The binder, a nanobody, covers a largely helical surface of an ABM domain-containing protein from Pseudomonas, along with the neighbouring strands and the tail of the chain.

Target sequence: MSSTASNSIRIRAAQGRADELGEHLNQLLATLRQAPGCLGYELRRDHLDPQRWSVHGQWRSAAEMQAHFNLPAAQGFIDLLARRLACALDFDH

Starting nanobody: QWQLVESGGGLVQAGGSLRLSCTASGFTVSTRLIGWYRQTAGNEREWVAFIYNSGRTIYADSVKGRFTISRDNAKNTVYLQMNSLKPEDTAVYYCATVGGGPDGKFNYWGQGTPVTVSS

The predicted pose of the binder on its target:
Amino acid sequence: MSSTASNSIRIRAAQGRADELGEHLNQLLATLRQAPGCLGYELRRDHLDPQRWSVHGQWRSAAEMQAHFNLPAAQGFIDLLARRLACALDFDH
Amino acid sequence: QWQLVESGGGLVQAGGSLRLSCTASGFTVSTRLIGWYRQTAGNEREWVAFIYNSGRTIYADSVKGRFTISRDNAKNTVYLQMNSLKPEDTAVYYCATVGGGPDGKFNYWGQGTPVTVSS
């Protein structure tokens, strides 16, 4: 049987923009949760480092997660760097 | 099946230039979000520059104006032109895709090419 898959993304906010980053992440995740095979996404702010957010997604299969992250999700997250809402992204799997 | 091979690293004096290459096989670079990270000893990898499938580019503030990412689709190769190099640019430079590869991991990484900038 195919197994579920998960992804983890750690995002460091640009200085002074941590709250604004959280708002944009919520909007992005609302869209990304609609992808085929997405079981859910969680967004958490690090209590010890309030400049850091993390995003954790759960997927029905690795193939569906991979299809989602080939371009659409990667573009959404990378655009946070382009808009200078984030200064670092770490895409863990 | 997928392979990313970085080259062009080496030792250079501060103020000098290097051009890094990342040649892909098993997939077409223009269909992926791809770019460069770098890593110094004891630290996490940090992003440097990305090129979108559309050709749009973005840069970390620390390299903007000095580094240029580009793509040659005929050679299936992504380049990082590094000018005005500083000792703090010393790192192992990695080419990576974002958004998954054949192993299901979110990033697919090359082996890295070391760059040393001497003062």

Every verdict on binding here comes from a prediction about the interface, and the structures are likewise computed rather than measured.

Numbering is sequential along each chain, not by an antibody scheme. All changes are in the binder, and the residues it touches are the target's. Each design is built on, and compared with, the best so far, called the parent.

## Design 1

Q: Arg32 hydrogen-bonds to target Asn70, Tyr52 lies against Gln75 and Ile78, and both Tyr52 and Arg56 bond to Asp79. What follows from R32K, Y52N and R56A?

A: Predicted affinity is lower, and no reliable pose emerges. Removing both partners of target Asp79 may contribute.

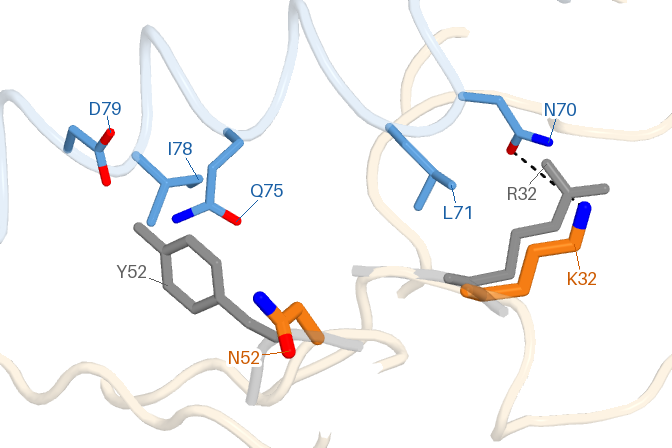
Y52N and R32K near target Asn70, Ile78 and Asp79, with old side chains gray, new ones orange and target residues blue. In every panel, a dashed line is a polar contact in that particular model; some don't hold up in repeat predictions, and the text doesn't count them.

## Design 2

Q: Phe50 touches target Ile78, Val98 meets Ala74 and Phe91, and Asn107 grazes Phe91. How do F50L, V98F and N107V fare?

A: The design is inferior by the score. Its placement is uncertain, but phenylalanine may be too bulky for binder position 98.

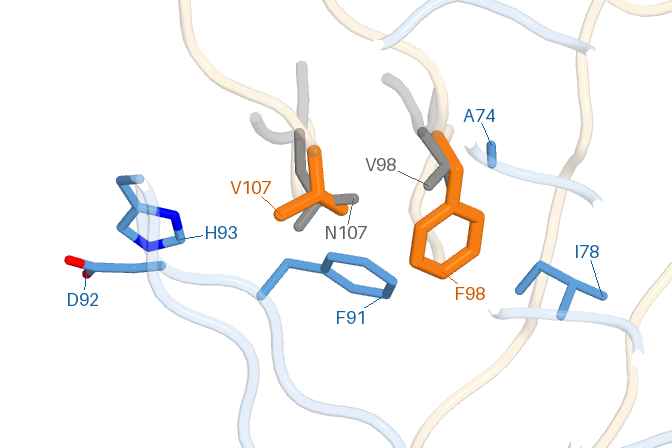
V98F and N107V near target Ala74 and Phe91.

## Design 3

Q: Thr31 brushes target Leu71, Tyr52 bonds to Asp79, and Phe106 nestles among Ile9, Phe69, Phe91 and His93. What about T31I, Y52W and F106Y?

A: The predicted effect is negative, with no dependable structure. Tryptophan lacks tyrosine's hydrogen-bonding hydroxyl, while F106Y may push one into greasy surroundings.

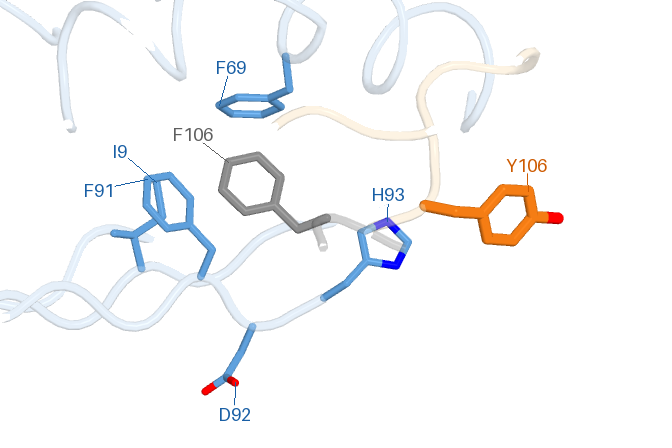
F106Y, laid onto the parent's pose, near target Ile9, Phe69 and Phe91.

## Design 4

Q: Arg56 pairs with target Asp79, Gly100 skims Gln66, Phe69 and Asn70, and Gly104's backbone bonds to His93. What do R56S, G100Q and G104S do?

A: They are expected to reduce affinity. The pose is unresolved; losing the salt bridge or glycine's flexibility in CDR3 could be responsible.

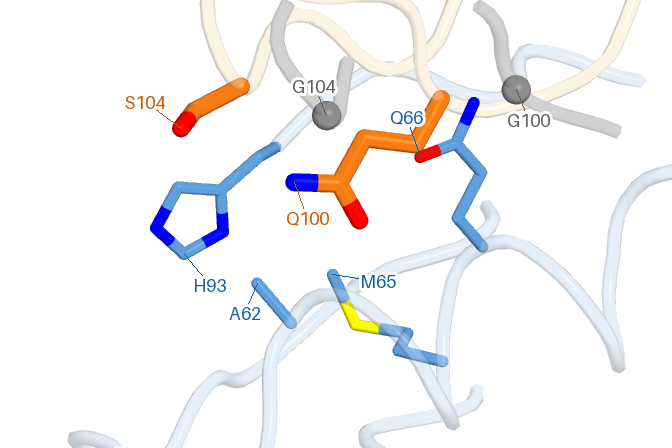
G100Q and G104S near target Gln66 and His93.

## Design 5

Q: Ile34 and Ser54 make no lasting contact, and Asn107 only grazes target Phe91. What comes of I34T, S54N and N107W?

A: This design is predicted to bind more tightly and becomes the parent. Trp107 rests against Phe91, while Thr34 and Asn54 still lack steady contacts. Elsewhere, Tyr37 gains a hydrogen bond to target Leu89's backbone, and Arg45 a salt bridge to Asp90. Aromatic packing may help, though the other changes could act indirectly.

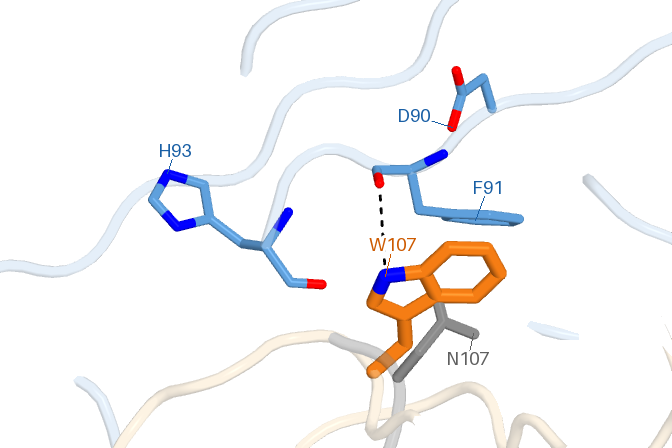
N107W near target Asp90, Phe91 and His93.

## Design 6

Q: Leu33 lies against target Ala74, Gln75 and Ile78, while Gly100 and Gly101 skim the Gln66 region. How do L33H, G100R and G101L compare?

A: Predicted affinity is higher, and all three carry forward. His33 keeps leucine's contacts and adds packing and a hydrogen bond at target Leu71, the bond going to its backbone. Arg100 and Leu101 hardly engage, so histidine's polar ring is the likeliest contributor, though it is not tested alone.

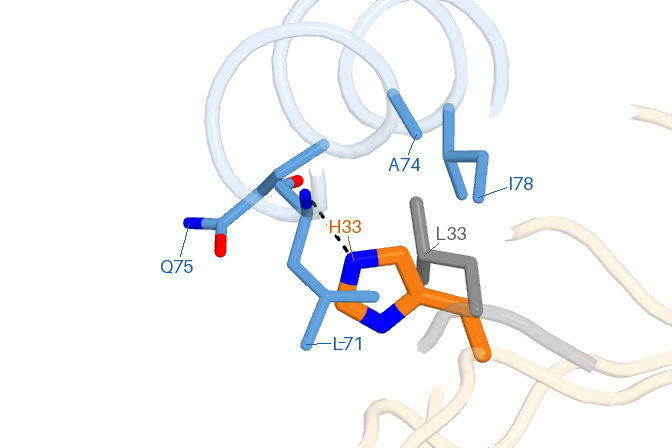
L33H near target Leu71, Gln75 and Ile78.

## Design 7

Q: His33 bonds to target Leu71, Leu101 has no steady partner, and Trp107 touches Phe91. What happens with H33L, L101G and W107G?

A: The design is far inferior by the score and cannot be placed reliably. Giving up two rings that touch the target may be costly.

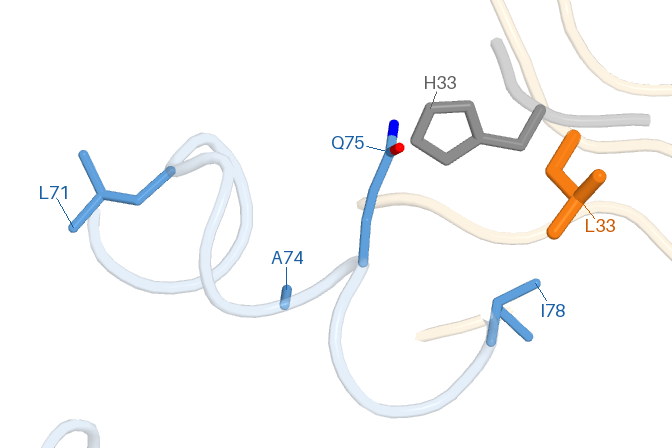
H33L near target Leu71, Gln75 and Ile78.

## Design 8

Q: Phe50 covers target Ile78 and Leu81, Arg56 pairs with Asp79, and Trp107 meets Phe91. What about F50L, R56S and W107A?

A: The predicted effect is strongly negative. No trustworthy pose results, but shrinking three side chains plausibly sacrifices both packing and charge pairing.

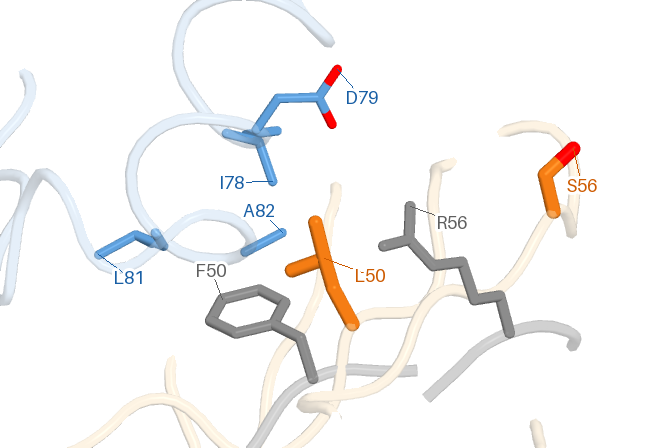
F50L and R56S near target Ile78, Asp79 and Leu81.

## Design 9

Q: Arg100 brushes target Gln66 and Phe69, and Trp107 rests on Phe91. How do R100G and W107G fare?

A: The design is superior by the score and becomes the parent. Both glycines touch only lightly, but Phe106 gains packing with target Ile9 and Phe77, and Leu101's backbone bonds to Gln66. A less bulky CDR3 may settle better. Trp107 is evidently dispensable here, so its loss alone probably does not explain design 7.

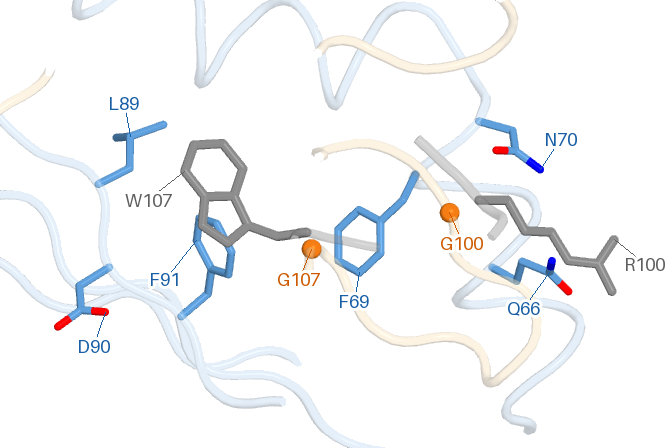
W107G and R100G near target Gln66, Phe69 and Phe91.

## Design 10

Q: Tyr52 contacts target Gln75, Ile78 and Asp79, Gly104 skims the helix around Met65, and Phe106 sits among Ile9, Phe69, Ala74, Phe77 and Phe91. What follows from Y52I, G104N and F106M?

A: Predicted affinity is much lower, with no dependable pose. Losing two well-packed aromatic rings is a plausible cause.

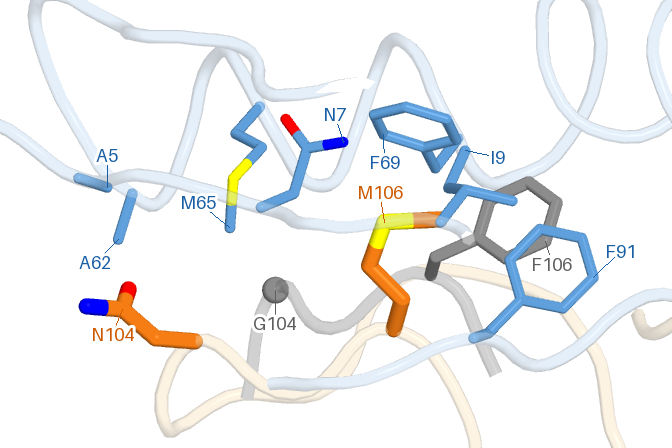
F106M and G104N near target Ile9, Met65, Phe69 and Phe91.

## Design 11

Q: Arg32 now just grazes target Gln66 and Asn70, and Ile58 touches Ala82. What do R32I and I58V do?

A: They are expected to reduce affinity. Ile32 makes no lasting contact, Val58 still reaches Ala82, and Tyr59 loses its backbone hydrogen bond to target Arg84. That loss may matter, although other contacts form.

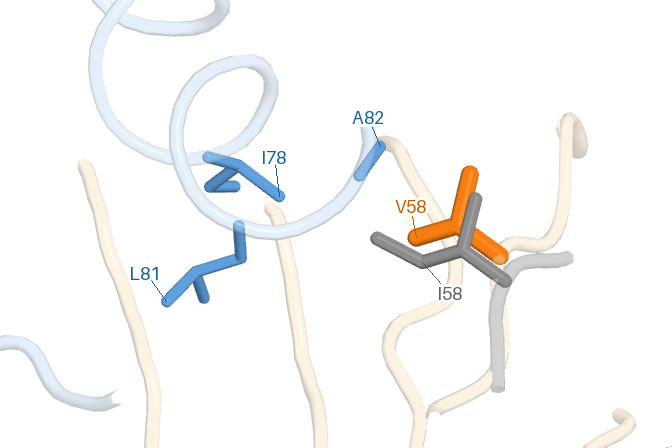
I58V near target Leu81 and Ala82.

## Design 12

Q: Arg32 brushes target Gln66 and Asn70, His33 lies against Gln75 and Ile78, and Leu101's backbone bonds to Gln66. What comes of R32H, H33W and L101T?

A: The design is predicted to bind far more weakly. His32 has no steady partner, Trp33 meets Ala74, Gln75 and Ile78, and Thr101 only grazes Gln66. These modest shifts do not explain so large a drop.

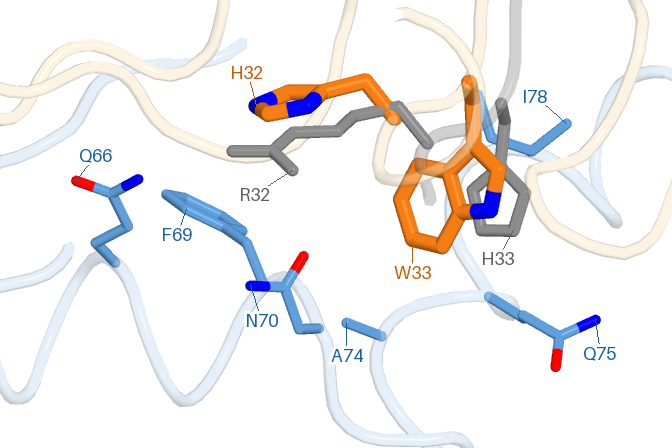
H33W and R32H near target Asn70, Gln75 and Ile78.

## Design 13

Q: Phe50 touches target Ile78 and Leu81, and Val98 touches Ile78 and Phe91. How do F50L and V98I compare?

A: Predicted affinity is essentially unchanged, and the parent stays. Ile98 keeps both contacts and Leu50 keeps Ile78, suggesting that similar hydrophobic residues can serve. The Arg56 salt bridge to target Asp79 disappears, so it may not be essential.

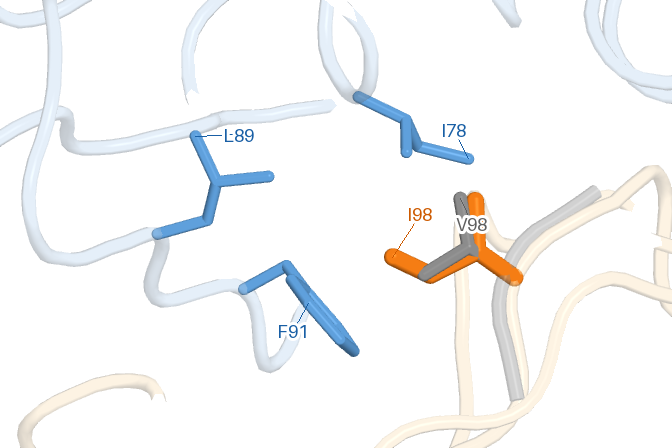
V98I near target Ile78 and Phe91.

## Design 14

Q: His33 and Phe50 share target Ile78, and Gly104 skims the Met65 region. What about H33R, F50M and G104A?

A: The predicted effect is sharply negative, and the pose is uncertain. Long, flexible side chains, one of them charged, may cover Ile78 less well than rings.

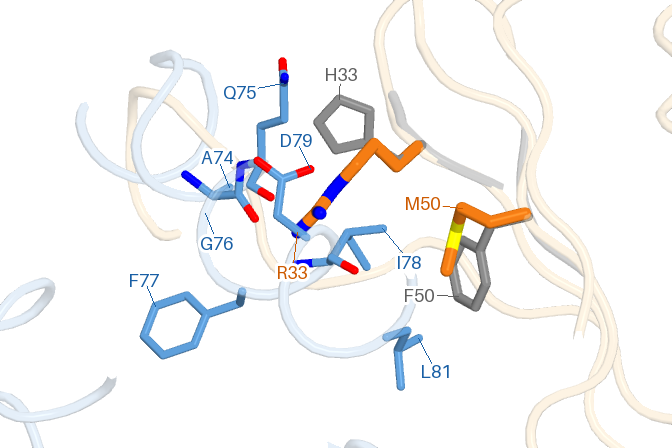
H33R and F50M, laid onto the parent's pose, near target Gln75, Ile78 and Leu81.

## Design 15

Q: Arg56 pairs with target Asp79, Pro102 brushes Gln66, and Phe106 fills the hydrophobic cluster around Phe69. What happens with R56M, P102A and F106S?

A: The design is far inferior by the score, without a reliable structure. Small, polar serine probably cannot replace phenylalanine's packing, though the other changes may contribute.

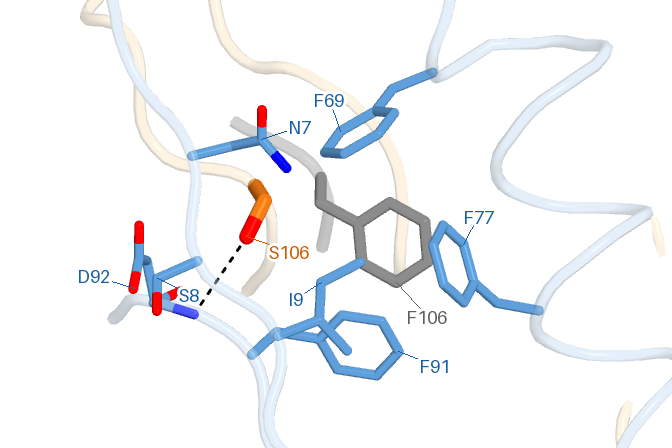
F106S near target Ile9, Phe69, Phe77 and Phe91.

## Design 16

Q: Ile58 touches target Ala82, while the backbones of Tyr59 and Leu101 bond to Arg84 and Gln66 respectively. How do I58W, Y59R and L101S fare?

A: Predicted affinity is much lower. All three contacts persist, but His33 leaves target Gln75 and Tyr37 loses its bond to Leu89. Tryptophan's bulk, or a new positive charge near target Arg84, may shift the binder.

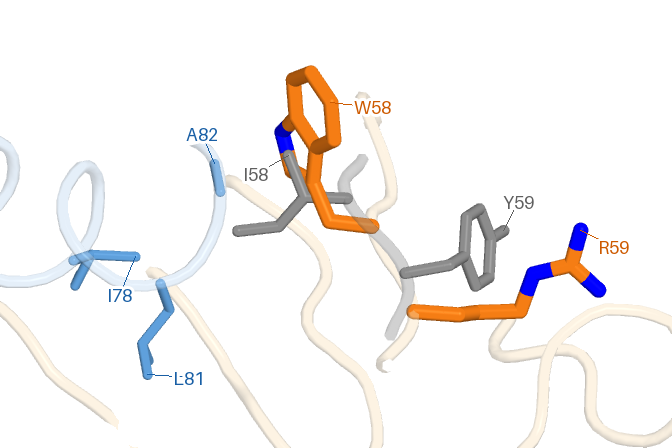
I58W and Y59R near target Leu81 and Ala82.

## Design 17

Q: His33 rests on target Gln75 and Ile78, and Gly99 skims Phe69, Asn70 and Ala74. What do H33L and G99V do?

A: They are expected to reduce affinity greatly, and no dependable pose emerges. Histidine's loss may hurt, as in design 7, but earlier parents accommodate leucine, so crowding by valine is also plausible.

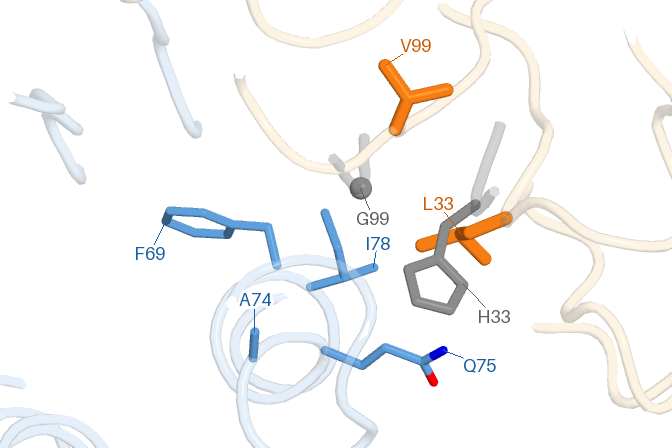
H33L and G99V near target Phe69, Gln75 and Ile78.

## What the target wants

Design 9 is the overall best and is predicted to bind far more tightly than the start, with moderate confidence in its modelled interface. It carries L33H, I34T, S54N, G101L and N107G.

Final sequence: QWQLVESGGGLVQAGGSLRLSCTASGFTVSTRHTGWYRQTAGNEREWVAFIYNNGRTIYADSVKGRFTISRDNAKNTVYLQMNSLKPEDTAVYYCATVGGLPDGKFGYWGQGTPVTVSS

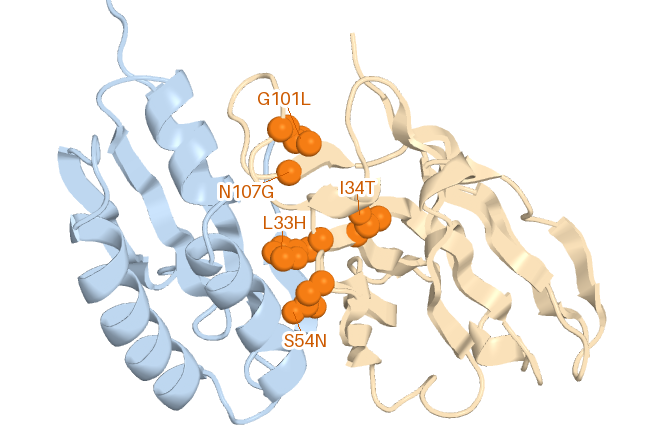
The final complex, with the target pale blue, the binder pale orange and side chains that differ from the start as orange spheres.

The predictions favor a hydrophobic centre: phenylalanine at binder position 106 against the target's aromatic cluster, with phenylalanine or leucine at 50 and valine or isoleucine at 98 over target Ile78. Beside these, they favor rings that can also hydrogen-bond, the binder's His33 and Tyr52.

The framework, never varied at these sites, extends the modelled interface: Trp47, Tyr37 and Trp109 bond to the target backbone at Cys87, Leu89 and Phe91. Charges pair around it, Arg56 with target Asp79, Asp61 with target Arg84, and Glu44 and Glu46 with target Arg12.

Because changes come in groups, single-position preferences remain inferences. Within that limit, the predictions favor keeping the binder's glycines at 99, 100 and 104, and avoiding replacement of His33, Tyr52 or Phe106, bulky rings at 58 or 98, and added positive charge near target Arg84.